# Tuning a nanobody against an acyl-CoA thioester hydrolase

The starting design is a nanobody of 117 residues, modelled against a loop-rich patch of an acyl-CoA thioester hydrolase from Opitutae. All structures and outcomes here come from computation, and none from measurement.

Target sequence: MIRSETDIRVRYAETDAMGFVHHANYLIWFELARIEMLDALDMPYQKMEEQGYLLPVLKAELNYKQAAYFDDRLKVFCYVKEKPKVRIVIEYEVFRGATMLCSGSTEHAFINREGQPVRPVKSVMESFAQAIDSN

Starting nanobody: QVQLVESGGGLVQAGDSLRLSCAASGRTSDLSALGWFRQAPGKERERVASIILDLDLIDYADSVKGRFTISRDNAKRTLYLQMNTLKPEDTAVYYCAANNPSNRLYWGQGTQVTVSS

Computed backbone of the complex, before any changes:
Amino acid sequence: MIRSETDIRVRYAETDAMGFVHHANYLIWFELARIEMLDALDMPYQKMEEQGYLLPVLKAELNYKQAAYFDDRLKVFCYVKEKPKVRIVIEYEVFRGATMLCSGSTEHAFINREGQPVRPVKSVMESFAQAIDSN
Amino acid sequence: QVQLVESGGGLVQAGDSLRLSCAASGRTSDLSALGWFRQAPGKERERVASIILDLDLIDYADSVKGRFTISRDNAKRTLYLQMNTLKPEDTAVYYCAANNPSNRLYWGQGTQVTVSS
């Protein structure tokens, strides 16, 4: 499987007046982790767009377990366990030390410039498959 | 437009239990979070326990985990803090707090809790 890790330091702008992180910011942290994972695979969003693909989010699921607060030092883990087809499922975990704050997933489509669902080109599929098989 | 009034404070001995109440009035139907904070003399106000209402998440400061329980009764519009196994370190003014979706924070006037050894 593909596994990636991103460090987050919670900022004031992410918190409310009682000091806890608003739940919508977890999706922003998932996006950051996903972008970093794709960069590490040498498949950044810009490169996919140049090859004629967009990767919109179709569905997001989040399970909130504990609150985060300003200046918390978090790790966001990003996993791809199954080889993609027309769709890719990415899983996430958010930790403060050993404590899990949130788990979740996003489902994405590969679409062409006309907005139609497509299988990505063979090179993109092979990059994901090789990365999943090598770990 | 939210008024909060705490009650239930007092002087107790170490090891005792105490239950704080916070009566809420005004526009309480769209609050985003409720919580208890405390401030000991010469210290900054600190979070004790909170409820994130639309997620039904409850969070506690490490110093009170396993001893304190936050709860609420929607019909009575009341927030509670059950404080068990009290320690002298728990001596503080306890404040009820509520936040709304526009990020407006409301405070009660506070209730004194004093724990003697």
């Amino acid at each position: 499987m593909i596994r990636s890790e991103t460090d987050i330091r919670v900022r004031y702008a992410e918190t409310d007046a009682m000091g806890f992180v608003h739940h919508a910011n977890y999706l922003i942290w998932f996006e950051l982790a996903r972008i970093e994972m794709l960069d590490a695979l040498d498949m950044p969003y810009q490169k996919m767009e140049e090859q004629g693909y967009l990767l919109p989010v179709l569905k997001a699921e989040l399970n909130y377990k504990q609150a985060a607060y300003f200046d918390d030092r978090l790790k966001v883990f990003c996993y791809v366990k199954e080889k993609p087809k027309v769709r890719i499922v990415i899983e996430y975990e958010v930790f403060r030390g050993a404590t899990m704050l949130c788990s979740g997933s996003t489902e994405h489509a590969f679409i062409n410039r006309e907005g139609q669902p497509v299988r990505p080109v063979k090179s993109v599929m092979e990059s994901f498959a090789q990365a999943i098989d090598s770990n | 437009q939210v008024q909060l009034v705490e009650s239930g404070g007092g002087l107790v001995q170490a090891g005792d239990s105490l239950r704080l109440s916070c009566a809420a009035s005004g526009r309480t139907s769209d609050l985003s979070a409720l919580g208890w904070f405390r401030q000991a003399p010469g210290k900054e106000r600190e979070r004790v326990a909170s409820i994130i209402l639309d997620l039904d998440l409850i969070d506690y400061a490490d110093s009170v985990k396993g001893r304190f329980t936050i709860s609420r009764d929607n019909a009575k519009r009341t927030l509670y803090l059950q404080m068990n196994t009290l320690k002298p370190e728990d001596t503080a003014v306890y404040y009820c707090a509520a936040n709304n979706p526009s990020n407006r924070l409301y405070w009660g006037q506070g209730t004194q809790v004093t724990v003697s050894s």

Numbering runs sequentially along each chain, without an antibody numbering scheme.

The nanobody gathers around the target loop from D16 to F20. Its A33 in CDR1 touches M18 and F20, and framework F37 also meets M18. From CDR3, N99, N103 and L105 cover D16, A17 and M18. In CDR2, I52 rests on F20, while L55 and L57 reach the target's H23 and Y64 to Q66. The nanobody's D59 and framework R47 both hydrogen-bond to target Y69.

Each trial mutates the parent sequence, meaning the best design so far.

## Trial 1: I52E

I52E puts an acid in place of the CDR2 isoleucine that rests on target F20. Binding with I52E is predicted to worsen, so the parent stays. The variant has no reliable placement from which to read contacts. A charged carboxylate is probably a poor partner for the phenyl ring, since burying it means stripping away its water.

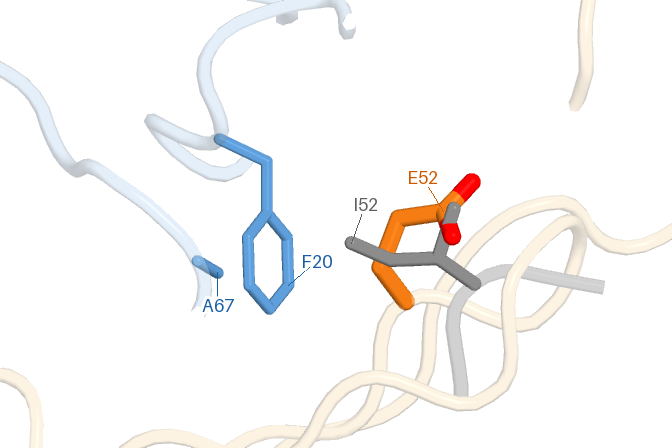
I52E near target F20 and A67, with the old side chain gray, the new one orange and target residues blue. Only one of the repeated predictions is pictured each time, with dashes for its possible hydrogen bonds; only those that persist from model to model count as bonds in the text.

## Trial 2: L57R

The nanobody's L57, in CDR2, lies along target Y64, K65 and Q66. If mutated by L57R, the nanobody is expected to bind less strongly, and the mutation is dropped. Its position on the target becomes uncertain. Arginine may lose the compact nonpolar fit of leucine while bringing positive charge near K65.

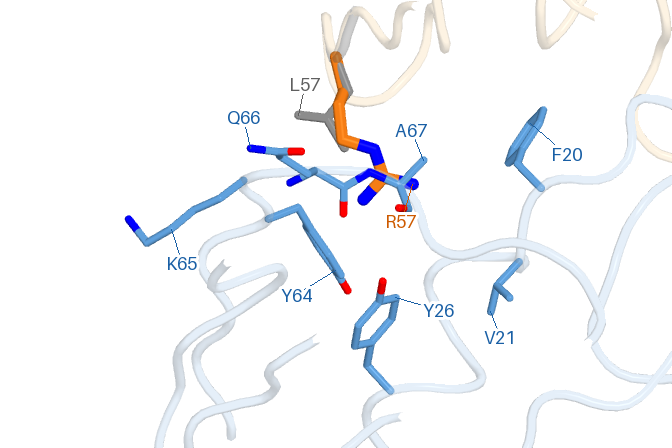
L57R laid onto the parent's pose, with target F20, V21, Y26 and Y64 to A67.

## Trial 3: N99F

N99F replaces a CDR3 asparagine that hydrogen-bonds to target D16 and touches M18. Predicted recognition of the target is poorer than in the parent, which is kept. No dependable pose emerges. Phenylalanine cannot make the hydrogen bond, and its rigid ring may be too bulky for this spot.

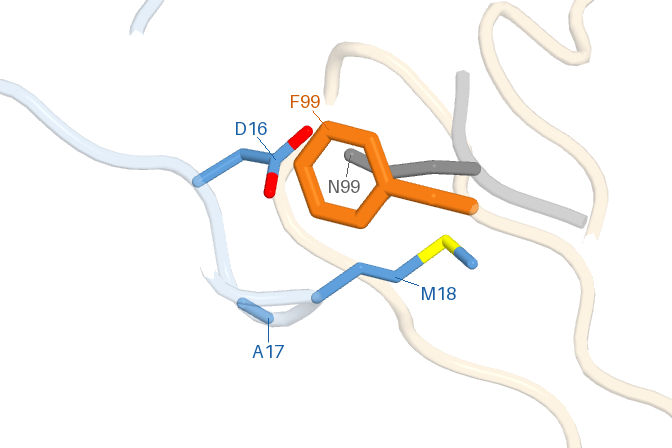
N99F beside target D16, A17 and M18.

## Trial 4: L55D

L55, in CDR2, contacts two target rings, the helical H23 and the strand residue Y64. With L55D in place, the nanobody is modelled to bind more loosely, and leucine stays. The model cannot settle on an arrangement. A short, charged aspartate likely offers these rings too little nonpolar surface.

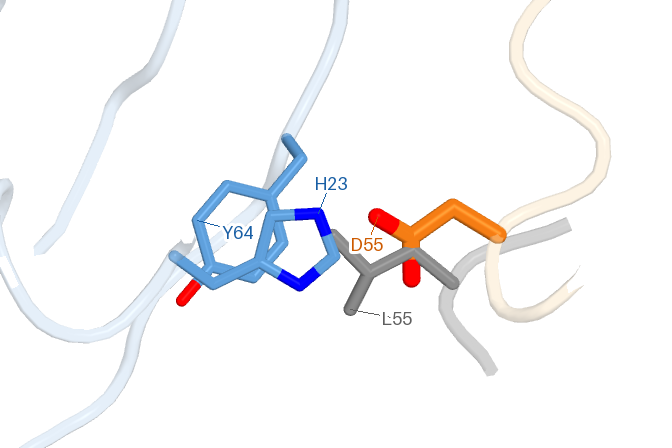
L55D with target H23 and Y64.

## Trial 5: D59L

D59L removes the CDR2 aspartate that touches and hydrogen-bonds to target Y69. The sequence containing D59L is predicted to bind more loosely and is set aside. Its pose is unresolved. The missing hydrogen bond and an awkward fit for leucine are both possible causes, and this trial cannot separate them.

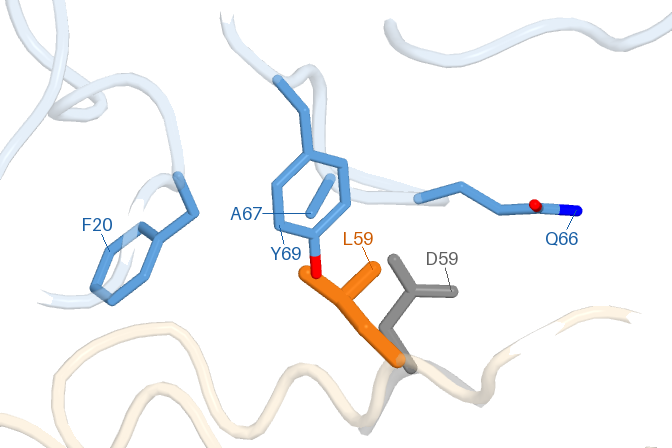
D59L laid onto the parent's pose, with target F20, Q66, A67 and Y69.

## Trial 6: I52L

I52L exchanges the nanobody's isoleucine against target F20 for its isomer. Computed binding worsens, leaving the parent unchanged, and the variant cannot be placed with confidence. The two residues share size and hydrophobicity, so shape is the likely issue: isoleucine branches at the beta carbon, and leucine one carbon farther out.

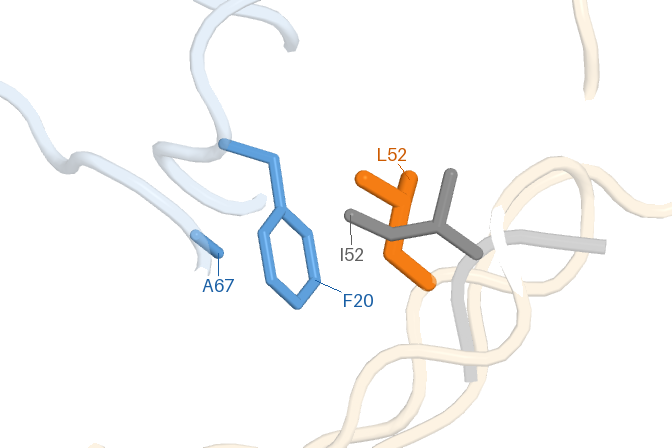
I52L near target F20 and A67.

## Trial 7: L34A and G35E

The CDR1 residues L34 and G35 only graze target M18. If mutated by L34A and G35E, the nanobody is expected to bind less strongly, so neither is kept. There is no trustworthy pose, and such faint original contacts explain little. Shrinking leucine or giving glycine a charged side chain could disturb the nanobody's own structure.

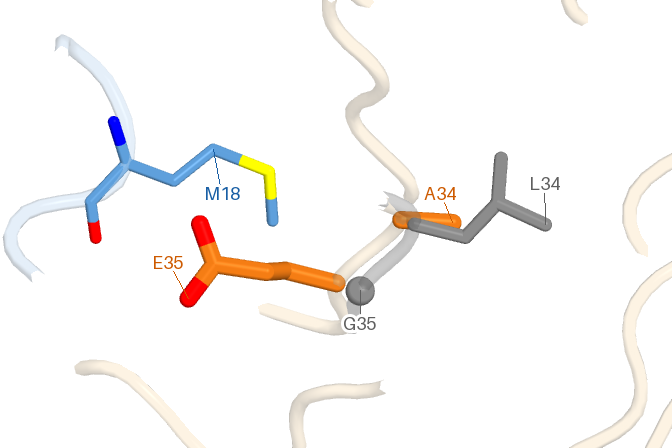
L34A and G35E laid onto the parent's pose, with target M18.

## Trial 8: I52F and N99Y

Aromatic rings replace two nanobody residues: I52, which meets target F20, and N99, which meets D16 and M18. Predicted recognition is poorer than in the parent, and the pair is discarded. The complex is poorly defined. Crowding is plausible at either position, in line with N99F, but neither mutation can be blamed alone.

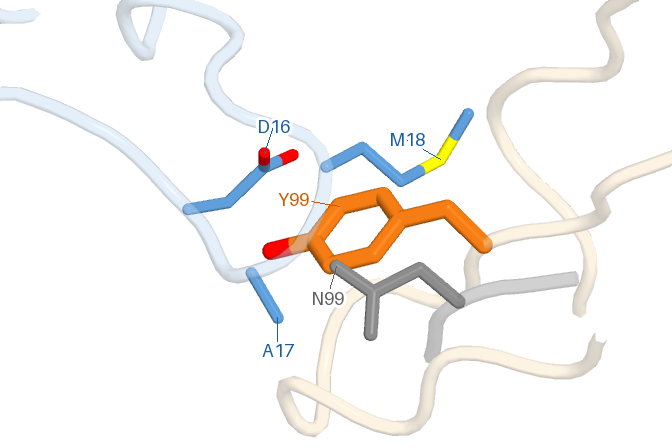
N99Y beside target D16, A17 and M18.

## Trial 9: D54Y and L57E

In CDR2, D54 brushes target H23, while L57 follows Y64 to Q66. With D54Y and L57E together, the nanobody is modelled to bind more loosely, and the parent remains. No convincing placement is found. Glutamate might seem a match for target K65, but any attraction may be outweighed by the loss of leucine or the added bulk of tyrosine.

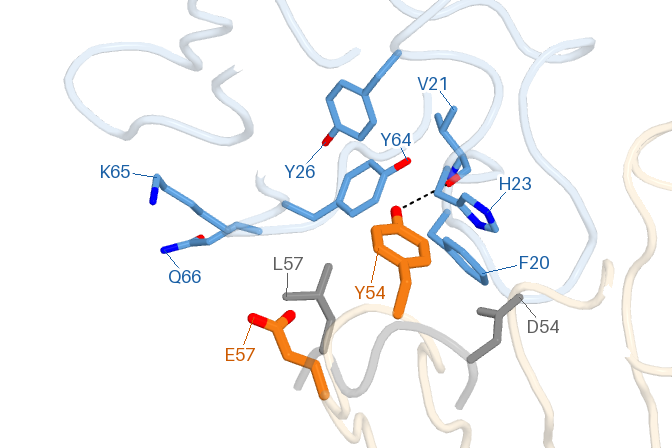
D54Y and L57E with target F20, V21, H23, Y26 and Y64 to Q66.

## Trial 10: P101D

P101D alters a CDR3 proline that has no consistent contact with the target. The sequence containing it is predicted to bind about as tightly as the parent, which is retained. The aspartate finds no lasting partner either, probably explaining why so different a side chain has so little effect.

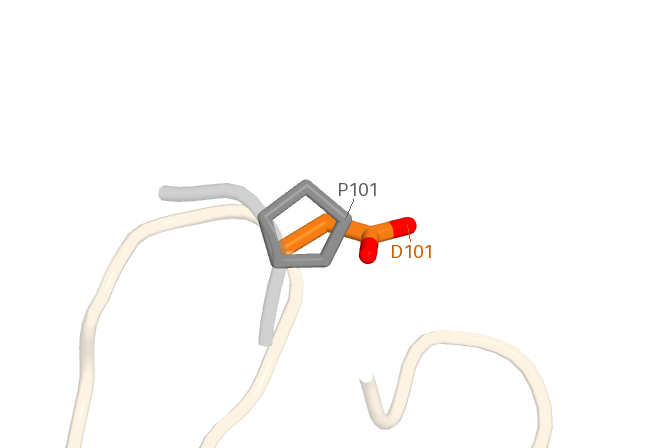
P101D, with no target residue close enough to be drawn.

## Trial 11: D59V

D59V puts a small, branched hydrocarbon in place of the nanobody aspartate bonded to target Y69. Binding with D59V is predicted to improve, and this variant becomes the parent.

V59 lightly touches target F20, A67 and Y69. Elsewhere, the nanobody's D54 settles against H23, while its R47 stops resting on Y69 and its L105 leaves M18. The aspartate's hydrogen bond is evidently dispensable. Since leucine fares worse here, the likely advantage is a nonpolar side chain compact enough to fit beside F20.

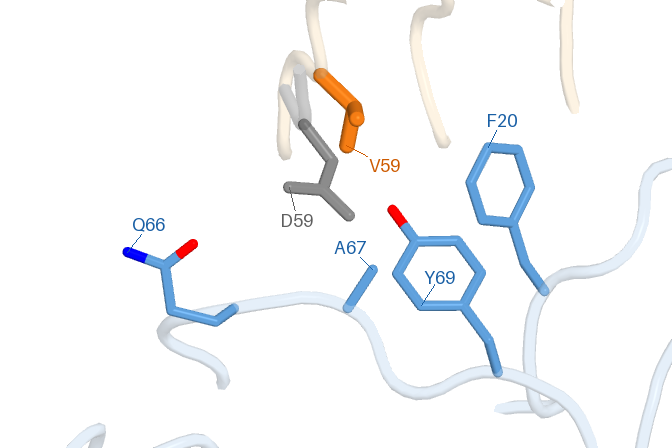
D59V with target F20, Q66, A67 and Y69.

## Trial 12: L34M and L57I

Both mutations are conservative: nanobody L34 skims target M18, and L57 lies along Y64 to Q66. With L34M and L57I, the nanobody is expected to bind less strongly, so the parent carries only D59V. The variant's pose is uncertain. Position 57 may need the particular shape of leucine, although methionine at 34 could equally be responsible.

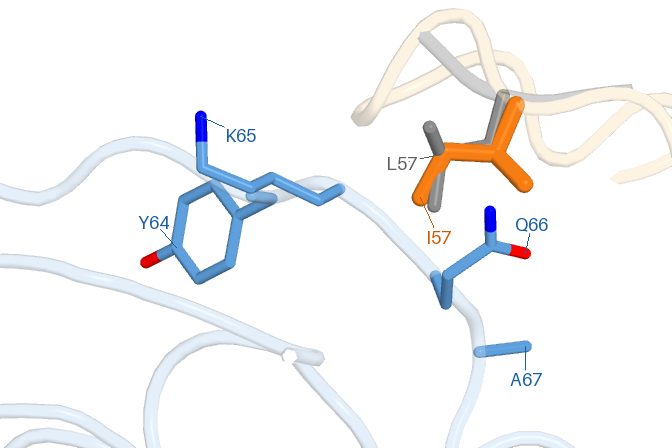
L57I beside target Y64, K65, Q66 and A67.

## Trial 13: A33L and D54N

A33L enlarges the CDR1 alanine touching target M18 and F20, and D54N neutralizes the CDR2 aspartate against H23. Predicted recognition is far poorer than in the parent, and both are dropped. No reliable complex is available to inspect. Leucine's branched end may fit badly at the loop, or the charge near H23 may matter.

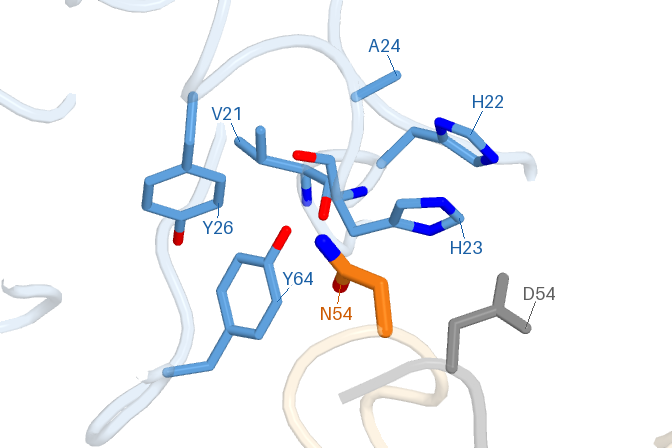
D54N laid onto the parent's pose, with target V21 to A24, Y26 and Y64.

## Trial 14: A33E and N99L

The nanobody's A33 touches target M18 and F20, and its N99 touches M18 and hydrogen-bonds to D16. With A33E and N99L, the nanobody is modelled to bind more tightly, and both join D59V in the parent.

L99 gives up the hydrogen bond and lies against target D16 and A17. E33 keeps the M18 contact but loses F20, and the nanobody's D54 slips off H23. Leucine may cover the loop well without the bulk of an aromatic ring. E33 sits near the like-charged D16, normally a penalty, so the contacts do not fully explain the gain. Neither mutation can take sole credit.

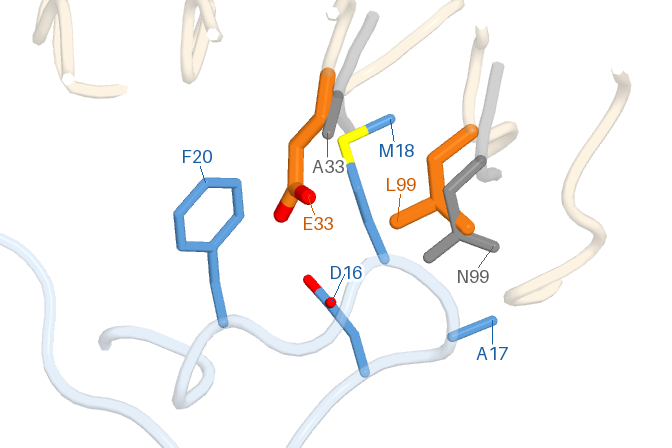
A33E and N99L with target D16, A17, M18 and F20.

## Trial 15: L55M

L55M gives a longer, unbranched side chain to the CDR2 position that meets target H23 and Y64. The sequence containing L55M is predicted to bind more tightly and becomes the parent.

M55 keeps both contacts and also reaches target Y26. Nearby, the nanobody's D54 returns to H23 and its L57 regains Y64. Flexible methionine, with its polarizable sulfur, probably suits this cluster of rings, offering the reach and nonpolar surface that aspartate lacks.

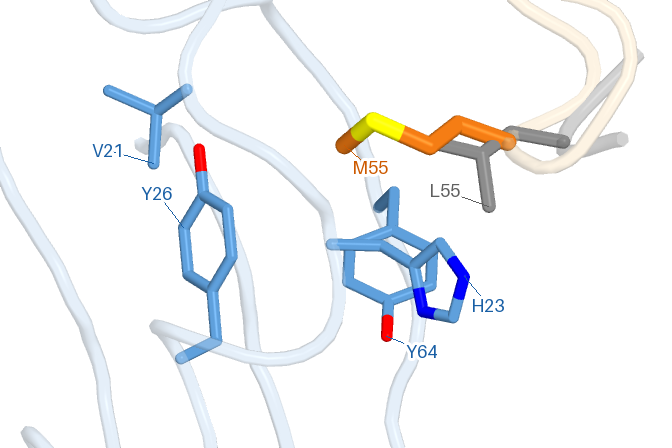
L55M with target V21, H23, Y26 and Y64.

## Trial 16: V59D and L99A

In the parent, V59 now rests on target F20, and L99 covers D16 and A17. Binding with V59D and L99A is predicted to worsen greatly, so valine and leucine stay.

D59 touches F20 and restores the hydrogen bond to Y69. A99 contacts M18 in place of D16 and A17, and the nanobody's L105 regains M18. These contacts apparently cannot make up for a charge beside F20, reduced coverage of the loop, or both. An added hydrogen bond does not guarantee a better design.

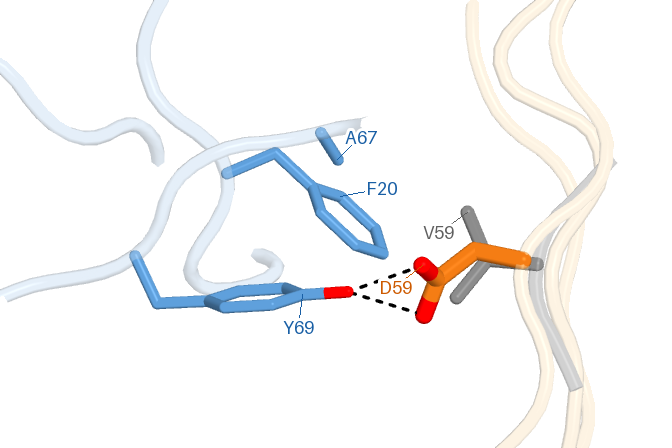
V59D with target F20, A67 and Y69.

## Trial 17: L34S and L99K

The nanobody's L34 has only marginal contact with target M18, whereas L99 lies against D16 and A17. If mutated by L34S and L99K, the nanobody is expected to bind far less strongly, and the parent stands. The variant has no dependable pose, so nothing supports a salt bridge from lysine to D16. Losing nonpolar bulk at 34, adding charge at 99, or both may be responsible.

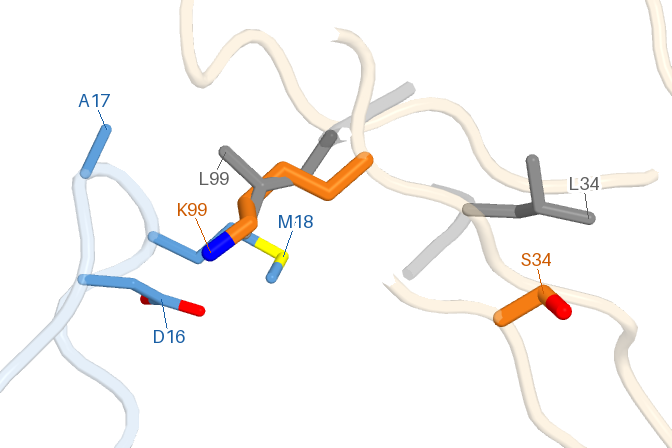
L34S and L99K with target D16, A17 and M18.

## What the predictions favor

The best design carries A33E, L55M, D59V and N99L. It is predicted to bind far better than the start, though its modelled interface is only moderately certain.

Final nanobody: QVQLVESGGGLVQAGDSLRLSCAASGRTSDLSELGWFRQAPGKERERVASIILDMDLIVYADSVKGRFTISRDNAKRTLYLQMNTLKPEDTAVYYCAALNPSNRLYWGQGTQVTVSS

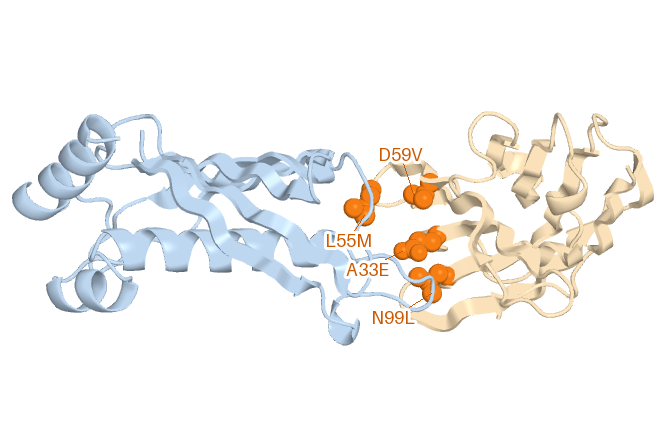
The final complex, with the target pale blue, the nanobody pale orange and the side chains that differ from the start as orange spheres.

The predictions favor closely fitting nonpolar side chains around the target's D16 to F20 loop. Target F20 is surrounded by the nanobody's R47, S50, I52 and V59, with isoleucine preferred at 52 and compact valine at 59. Target M18 meets E33 and F37, and its backbone takes a hydrogen bond from R47. L99 and N103 cover target D16 and A17, with N103 bonding to the A17 backbone and L105 also touching A17. The support for E33 and L99 applies to them as a pair.

Beside that loop, the target's H23, Y26 and Y64 favor flexible methionine at nanobody position 55, with D54 next to H23. Leucine remains the choice at 57, along target Y64 to Q66.

The predictions argue against charge at nanobody positions 52, 55 and 57, and against leucine at 52 or 59. Aromatic rings, alanine and lysine at 99 appear only in poorer variants, as do all changes to L34, though most of this evidence comes from paired mutations. Overall, the modelled target seems to reward side-chain shape and nonpolar coverage more than side-chain hydrogen bonds to its D16 or Y69.